# Reading a Binding Site Through Its Mutants: A Minibinder Against Alkylmercury Lyase

One phenylalanine gives this site its character. It is the only aromatic residue in a patch made mostly of alanines, leucines and glycines, with a few polar or acidic residues among them. The target is an alkylmercury lyase from Micrococcaceae, a member of an enzyme family known for breaking carbon–mercury bonds. The binder is a three-helix minibinder of 84 residues.

Target sequence: MTDYELRVIEGCPNTVPALSLFRSALEAAGLPVKRLRVRVVTSERDAQELGFQGSSSFIAAGKDLFPVVPVPAVSCRVYPSAGKMAGVPAFGSLLAAMLESGQEA

Starting binder sequence: MSYPELLKIFGKRLLKILKKYGASKDKIDNIFELLGKEVASYPKIDKKVLKKVVNSGIKQLVSYFGPENPITKEYIEFKRENLN

Predicted starting complex, target first:
Amino acid sequence: MTDYELRVIEGCPNTVPALSLFRSALEAAGLPVKRLRVRVVTSERDAQELGFQGSSSFIAAGKDLFPVVPVPAVSCRVYPSAGKMAGVPAFGSLLAAMLESGQEA
Amino acid sequence: MSYPELLKIFGKRLLKILKKYGASKDKIDNIFELLGKEVASYPKIDKKVLKKVVNSGIKQLVSYFGPENPITKEYIEFKRENLN
């Protein structure tokens, strides 16, 4: 059973669209939305302990779905989307990453 | 098994097939973007919705790879084995 977590910072403008996107991707994957939690990262220490790569980060089973070279930061994060950089990943990218991260039954 | 669980299984198998035969990330992402939007257009995942989404996936595979490509053939075979 896989736990999903959205990691954010306070006041990040991408939090609402990121949460909406994560819920939609879980539904599209046939996965339970109730297991999705939001975690607010408030300090540089928390960011380092979590390997937090910026807001918003999409986590499955404690691992970042879009791993990058780790530069932990209490900051906003960008993703490639439709040929430009955005504060959230493309829906299809997130859906595929989620399906890849789960164990096969 | 519930139809949301079957949808997950079909999605995982489609991804596995695409990666096995080296489909580009752009094609994989676009295929799942379109299938995910289609699933989201229905209020509930039942057998009818699952069949429509799986068939939509096959149409996309034919479009990208052709009807004779192993990707397309393997996914069609998986449908025959798992969706009655």

The phenylalanine is the target's F91. Around it lie the target's G92, S93, L95, A96, L99 and E100 on one side, and S24, E27, A28, A29, G30 and L31 on the other. The binder meets this surface with helix 1 and helix 2.

Every structure and every outcome here is computed by a model that scores predicted interfaces; nothing has been measured, and whether any design really binds is unknown. Each mutant is compared with the reference, the best design so far. Try to answer each question before reading on.

## 1. K19P, F32L, G36S, V39P

What happens when K19 in helix 1 becomes proline, while helix 2 takes F32L, G36S and V39P?

Prediction: the mutant is far inferior by the score, and the starting design stays the reference. K19 had formed a salt bridge with the target's E100, F32 had packed against L95 and L99, and V39 had covered A28, with G36 just grazing A28, F91 and L95. The model finds no reliable placement for the mutant. Proline tends to disrupt helices, so the two prolines may be part of the trouble.

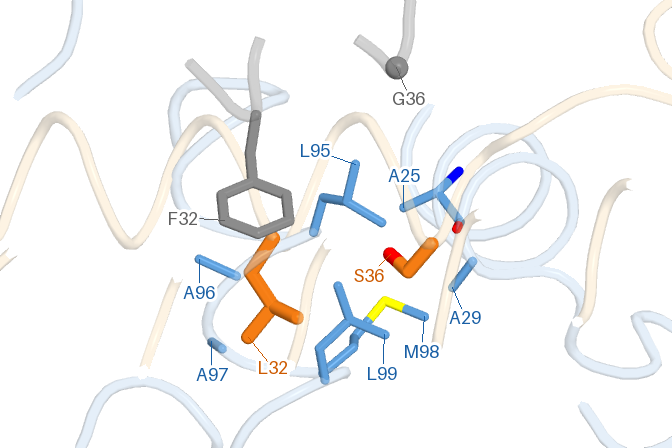
F32L and G36S laid onto the earlier design's pose, with old side chains gray, new ones orange, and target residues including L95, A96 and L99 blue. Only one of the repeated predictions is pictured each time, with dashes for its possible hydrogen bonds; the discussion ignores those that don't recur across predictions.

## 2. P4I, K16I, K37V

Can the reference trade P4 and K16 in helix 1 for isoleucine, and K37 in helix 2 for valine?

Prediction: it underperforms in silico by a wide margin, so the reference is unchanged. P4 had rested on the target's G30 and K37 on F91, while K16 had no lasting contact. None of these can be traced in the mutant, whose docking the model cannot settle. Valine is shorter than lysine, so V37 probably covers less of F91.

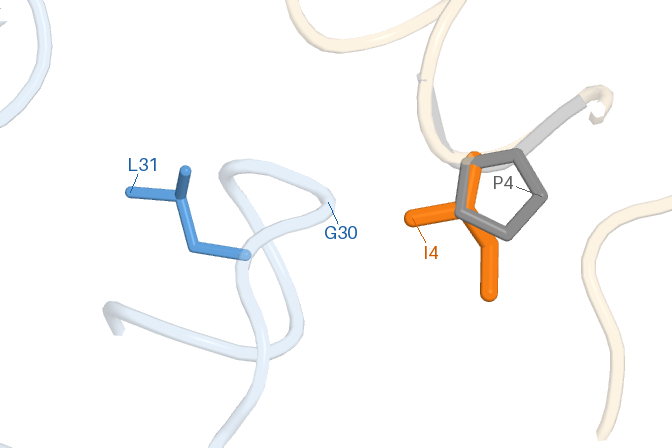
P4I laid onto the earlier design's pose, beside the target's G30 and L31.

## 3. K12Y, K19I, E33H

Two lysines of helix 1 change here, K12 to tyrosine and K19 to isoleucine, along with E33H in helix 2. Does the interface hold?

Prediction: predicted affinity decreases greatly, and the reference stays. The side chain of K12 had hydrogen-bonded to the backbone of the target's L99 and G102, that of E33 to the backbone of F91 and G92, and K19 had paired with E100. The mutant has no dependable modelled pose. I19 carries no charge, so the salt bridge to E100 cannot form, which may contribute.

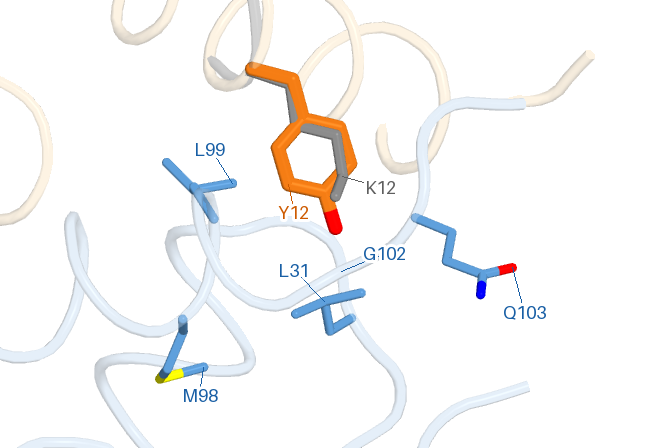
K12Y laid onto the earlier design's pose, near the target's L99, G102 and Q103.

## 4. K8P, L15F, E33Q, I45V

What if helix 1 takes K8P and L15F, helix 2 takes E33Q, and the loop residue I45 becomes valine?

Prediction: far inferior by the score; the reference does not move. K8 had lain against the target's L31, L15 against A96, L99 and E100, and E33 had held the backbone of F91 and G92. I45 only brushed E27. No trustworthy arrangement replaces these contacts. A proline inside helix 1 is a likely contributor, though the four mutations cannot be separated.

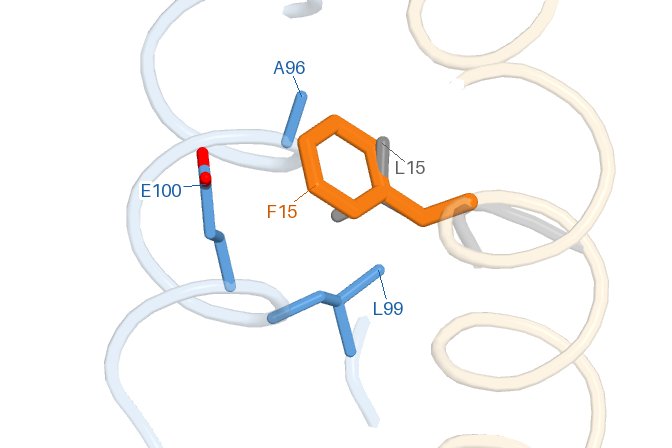
L15F laid onto the earlier design's pose, facing the target's A96, L99 and E100.

## 5. L7K, K8L, D29E

Suppose neighbours L7 and K8 in helix 1 become lysine and leucine, and D29 in helix 2 becomes glutamate. Better or worse?

Prediction: this mutant outperforms the reference in silico and becomes the new reference. L7 had merely skimmed the target, whereas the K7 side chain hydrogen-bonds to the backbone of E27 and A28. L8 still covers L31. E29 keeps the hydrogen bond to S93 and now also contacts A90 and G92, perhaps because glutamate is longer than aspartate. F32 gains G92, while K12 loses its hydrogen bond to L99. Which mutation matters most is not resolved.

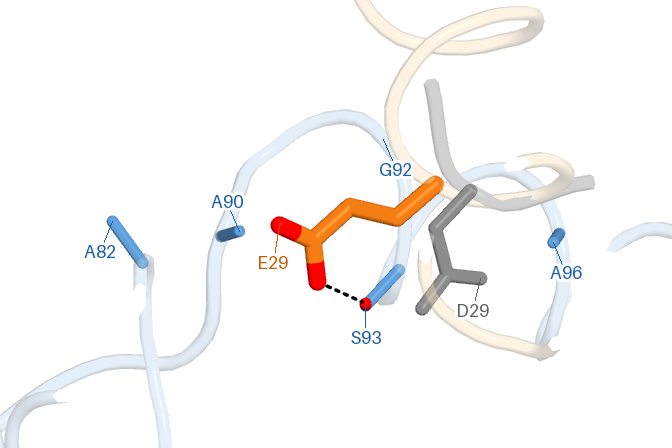
D29E beside the target's A90, G92 and S93.

## 6. L8M, R13E, E29D, E33I

Now helix 1 takes L8M and R13E, and helix 2 takes E29D and E33I. Is anything gained?

Prediction: predicted affinity decreases sharply, and the reference is kept. L8 had packed on the target's L31, E29 on A90, G92 and S93, and E33 had bonded to the backbone of F91 and G92; R13 touched nothing steadily. The model loses its grip on the pose. An isoleucine side chain cannot hydrogen-bond, so I33 probably gives up the hold on that backbone.

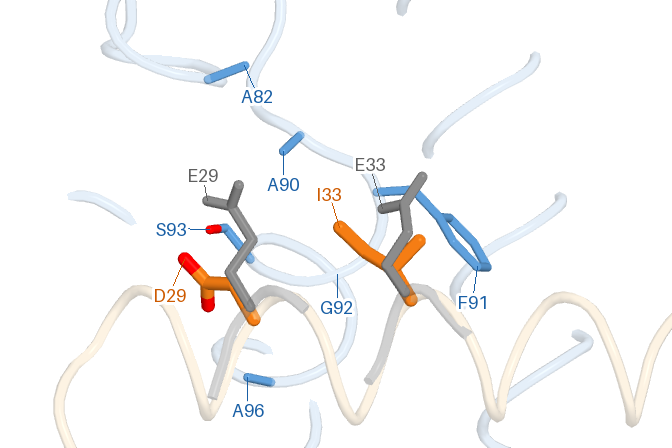
E33I and E29D laid onto the earlier design's pose, near the target's F91, G92 and S93.

## 7. L15I, K37F, V39K

Would isoleucine do for L15 in helix 1, with phenylalanine at 37 and lysine at 39 in helix 2?

Prediction: the mutant is much inferior by the score, leaving the reference in place. L15 had packed on the target's A96, L99 and E100, K37 on F91, and V39 on A28. No convincing pose shows where the new side chains go. K39 brings a charge to a spot where valine met an alanine, which may be unfavourable.

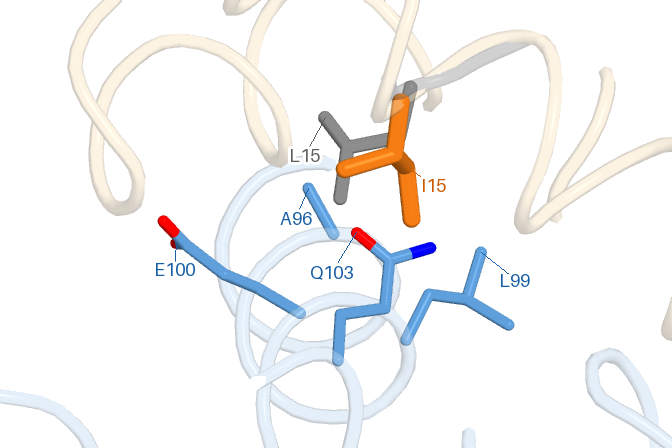
L15I laid onto the earlier design's pose, near the target's A96, L99 and E100.

## 8. G11L

A single mutation: glycine 11, in helix 1, becomes leucine. Does a larger greasy side chain help?

Prediction: it performs about level with the reference in silico, so the reference stays. G11 had only grazed the target's L99, and L11 packs on it properly. Elsewhere, K7 loses its hydrogen bond to the backbone of E27, and L8 comes away from L31. The gain and the losses may roughly cancel.

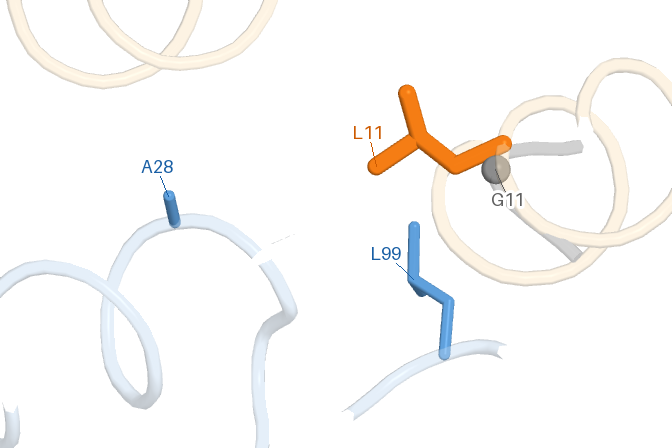
G11L beside the target's A28 and L99.

## 9. P4N

Near the start of helix 1, what does asparagine do in place of P4?

Prediction: P4N is superior by the score and is carried forward as the new reference. In the previous reference, P4 had no lasting contact with the target; N4 only skims G30. The credit belongs to this one mutation, but so faint a contact hardly explains the gain.

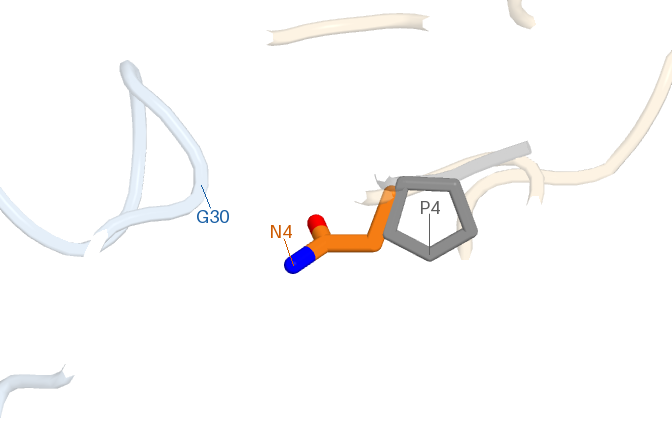
P4N beside the target's G30.

## 10. L8E, K16F, K19R, E29N

Helix 1 takes L8E, K16F and K19R, and helix 2 takes E29N. Can the reference absorb all four?

Prediction: it underperforms in silico by a large margin, and the reference remains. L8 had packed on the target's A29 and L31, K19 had paired with E100, and E29 had engaged A90, G92 and S93; K16 just touched Q103. The model offers no secure pose. Asparagine lacks glutamate's negative charge, and that loss at position 29 may weigh on the result.

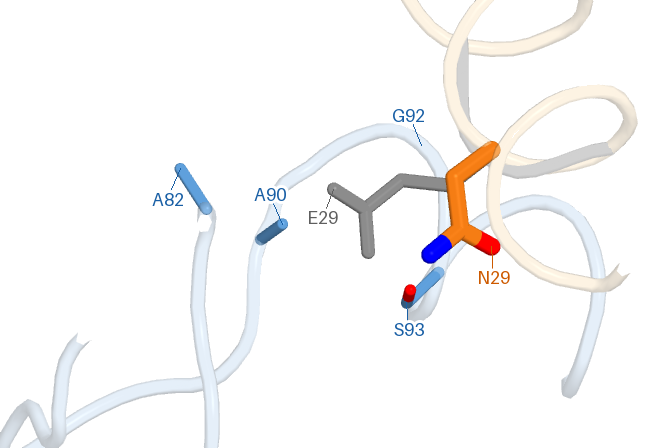
E29N laid onto the earlier design's pose, near the target's A90, G92 and S93.

## 11. I28L, E29T, F32L, E33A

Four mutations fall close together in helix 2: I28L, E29T, F32L and E33A. What becomes of the interface?

Prediction: predicted affinity decreases heavily; the reference holds. F32 had packed on the target's G92, L95 and L99, E29 had bonded to S93, and E33 to the backbone of F91 and G92, while I28 lightly met A96. The mutant's placement is too uncertain to read. Alanine's side chain cannot hydrogen-bond, so E33A probably removes one anchor.

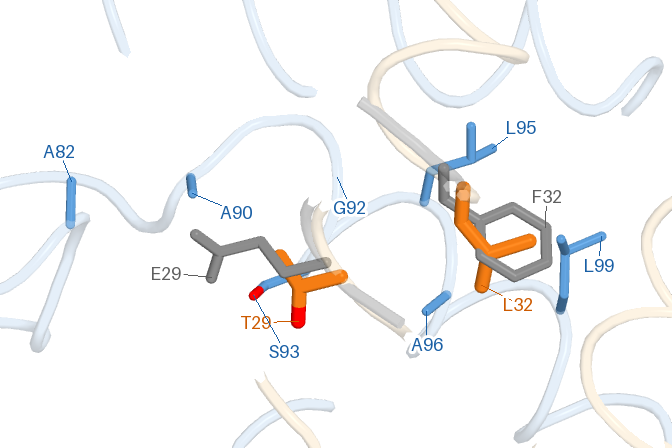
E29T and F32L laid onto the earlier design's pose, near the target's S93, L95 and L99.

## 12. L15M, F32I, G36E, V39Y

How does the reference take L15M in helix 1 with F32I, G36E and V39Y in helix 2?

Prediction: far inferior by the score, with no change of reference. L15 had covered the target's A96, L99 and E100, F32 had covered G92, L95 and L99, and V39 had met A28. G36 sat lightly by A28, F91 and L95. The model cannot place the mutant firmly. Glycine has no side chain to speak of, so a glutamate at 36 may crowd the contact.

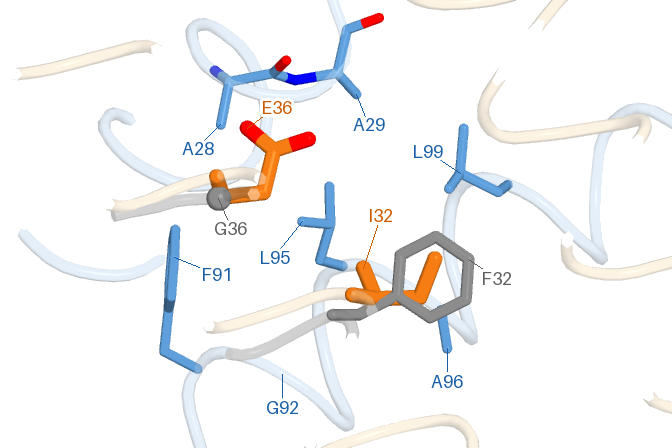
F32I and G36E laid onto the earlier design's pose, near the target's A28, F91 and L95.

## 13. L8K, E38T, K59R

L8 in helix 1 returns to lysine, joined by E38T in helix 2 and K59R in helix 3. Is that tolerated?

Prediction: the mutant underperforms the reference greatly in silico, and the reference stays. L8 had packed on the target's A29 and L31; E38 and K59 had no steady contact. The pose is no longer dependable. Lysine also sat at position 8 in the starting design, which did have a modelled interface, so the contacts alone do not explain so large a drop.

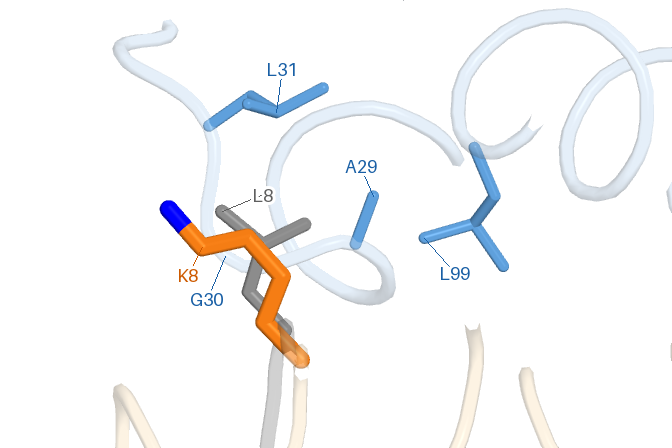
L8K near the target's A29, G30 and L31.

## 14. L15A, A40L, Y64D, N69H

Here L15 in helix 1 shrinks to alanine and A40 in helix 2 grows to leucine, with Y64D in helix 3 and N69H in a loop. What is the net effect?

Prediction: predicted affinity increases, and this mutant is the new reference. A15 keeps only the target's L99, giving up A96 and E100. L40, where alanine had touched nothing, packs on S24, E27, A28 and F91, as a larger greasy side chain plausibly can. Positions 64 and 69 stay clear of the target. K19 loses E100, and E33 loses its bond to F91. The four mutations are not separated, so none earns sole credit.

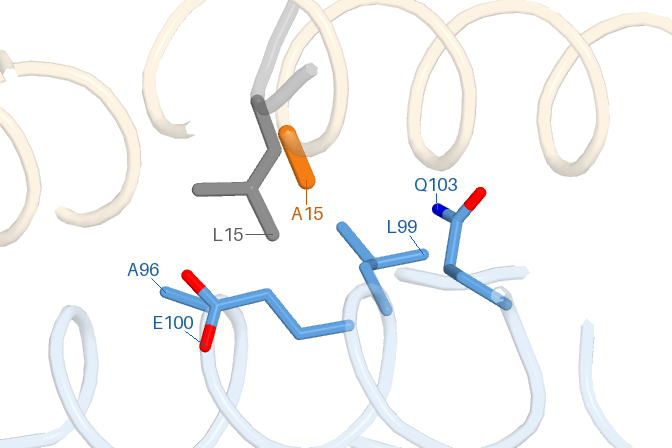
L15A near the target's A96, L99 and E100.

## 15. I28W

One mutation again: could tryptophan replace I28 in helix 2?

Prediction: I28W is far inferior by the score, and the reference is kept. I28 had made only light contact with the target's A96 and E100, yet this mutation alone costs the model its confidence in the pose. Tryptophan is much bulkier than isoleucine and probably does not fit.

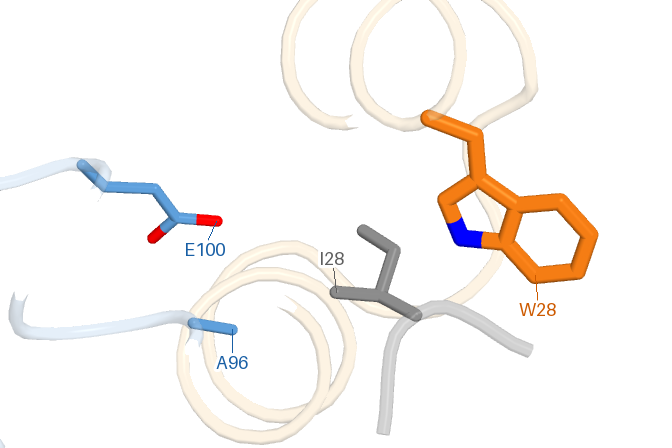
I28W laid onto the earlier design's pose, near the target's A96 and E100.

## 16. I28H, K37Y, L40N

What if three positions of helix 2 change together, as I28H, K37Y and L40N?

Prediction: the mutant underperforms in silico by a wide gap; the reference stands. L40 had packed on the target's S24, E27, A28 and F91, K37 had also covered F91, and I28 had lightly touched A96 and E100. No firm interface is modelled. Asparagine is polar, so N40 is probably a poor stand-in for leucine's greasy contact.

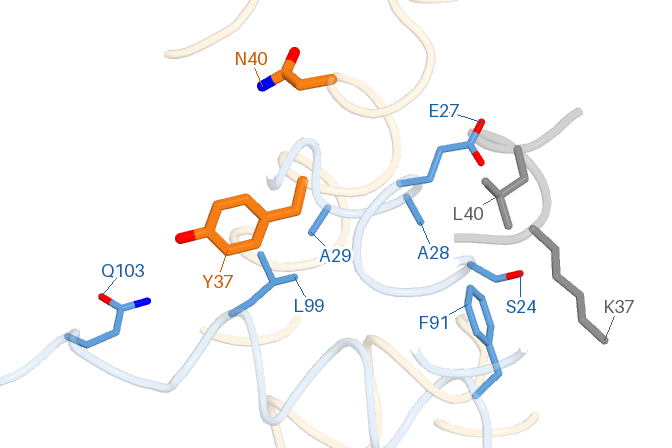
L40N and K37Y laid onto the earlier design's pose, near the target's E27, A28 and F91.

## 17. K7M, L8I, G11N, K19Y

Four mutations spread along helix 1: K7M, L8I, G11N and K19Y. Does the reference benefit?

Prediction: it is inferior by the score, plainly though not drastically, and the reference remains. The pose survives here. K7 had hydrogen-bonded to the backbone of the target's E27 and A28; M7, whose side chain is a poor partner for such bonds, only brushes A28 and A29. I8 holds G30 and L31 but not A29, N11 packs on L99, and Y19 skims E100. In helix 2, E29 loses A90 and F32 loses G92.

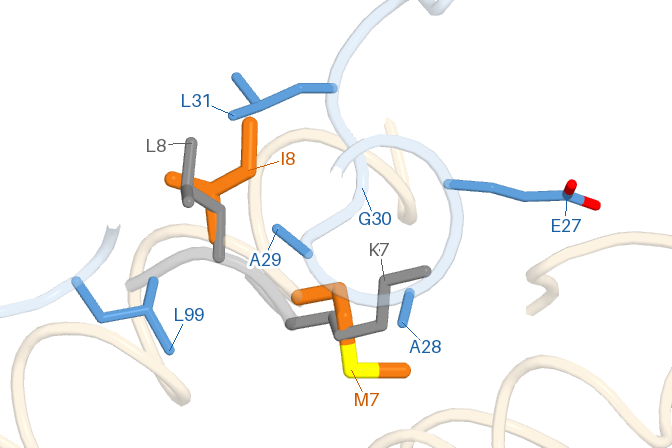
L8I and K7M near the target's E27, A28 and L31.

## 18. K19R, F32W, K37R, V39A

Can K19R in helix 1 combine with F32W, K37R and V39A in helix 2?

Prediction: predicted affinity decreases by a large amount, and the reference is untouched. F32 had packed on the target's G92, L95, A96 and L99, K37 on F91, and V39 on A28; K19 had no lasting contact. The model cannot commit to a pose. Tryptophan is larger than phenylalanine and may not fit among those residues.

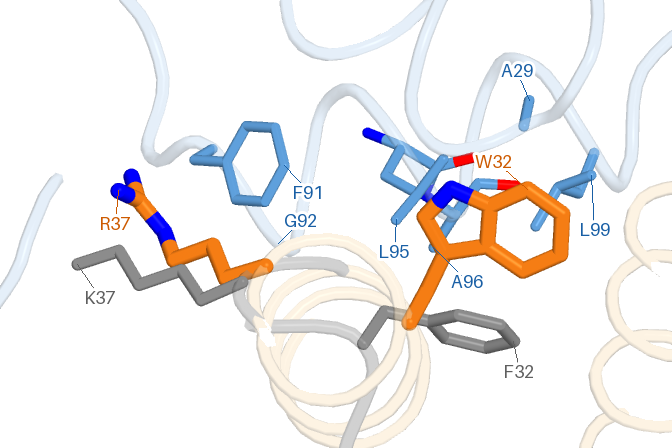
F32W and K37R laid onto the earlier design's pose, near the target's F91, L95 and L99.

## 19. E29Q

Glutamine is nearly the same size as glutamate. Does it matter if E29 in helix 2 is swapped for it?

Prediction: E29Q is far inferior by the score, so the reference is retained. Yet the modelled contacts match: Q29 still packs on the target's A90, G92 and S93 and still hydrogen-bonds to S93. The clear difference is the lost negative charge, which may matter here, though the contacts do not show how.

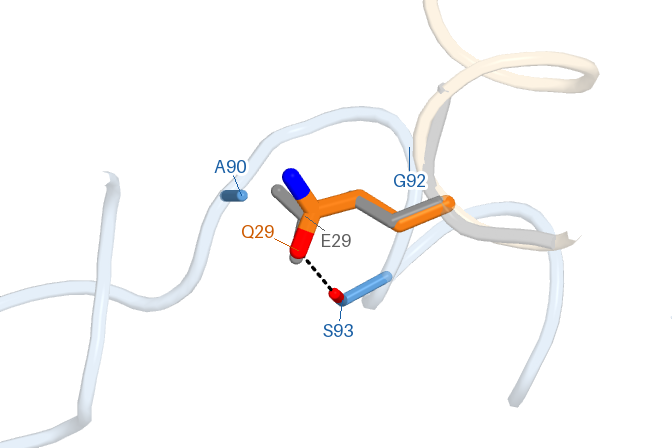
E29Q beside the target's A90, G92 and S93.

## The best design

The best design is the mutant with L15A, A40L, Y64D and N69H, built on the earlier L7K, K8L, D29E and P4N. It far outperforms the starting design in silico.

Final binder sequence: MSYNELKLIFGKRLAKILKKYGASKDKIENIFELLGKEVLSYPKIDKKVLKKVVNSGIKQLVSDFGPEHPITKEYIEFKRENLN

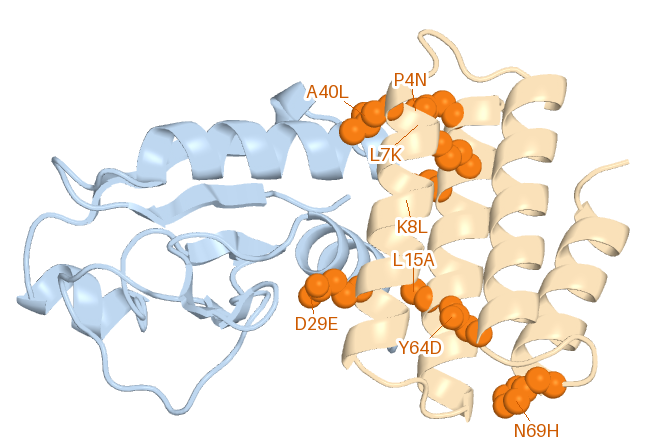
The whole final complex, target pale blue and binder pale orange, with side chains that differ from the start as orange spheres.

## What this target wants from a binder

The predictions favor two helices sharing the work. In helix 1, they favor a lysine at 7 to bond with the backbone of the target's E27 and A28, and a leucine at 8 against A29 and L31. K12 stays beside L99, its own backbone bonding to Q103. Position 15 can be as small as alanine, at least alongside L40.

In helix 2, an acidic residue suits position 29, next to S93: aspartate served at the start, glutamate came with a gain, and glutamine alone was costly. The predictions also favor phenylalanine at 32 over G92, L95, A96 and L99, glutamate at 33 for the backbone of G92, lysine at 37 on F91, valine at 39 on A28, and leucine at 40 across S24, E27, A28 and F91. Every replacement tried at 32, 33, 37 and 39 fell in a losing mutant, but always in company, so those preferences are likely rather than proven.

What to avoid is clearest where one mutation stood alone: tryptophan at 28 and loss of charge at 29. Prolines within the helices are also suspect, though never tested singly. Finally, contacts are an incomplete guide: P4N gained with hardly any, and E29Q lost while keeping them all.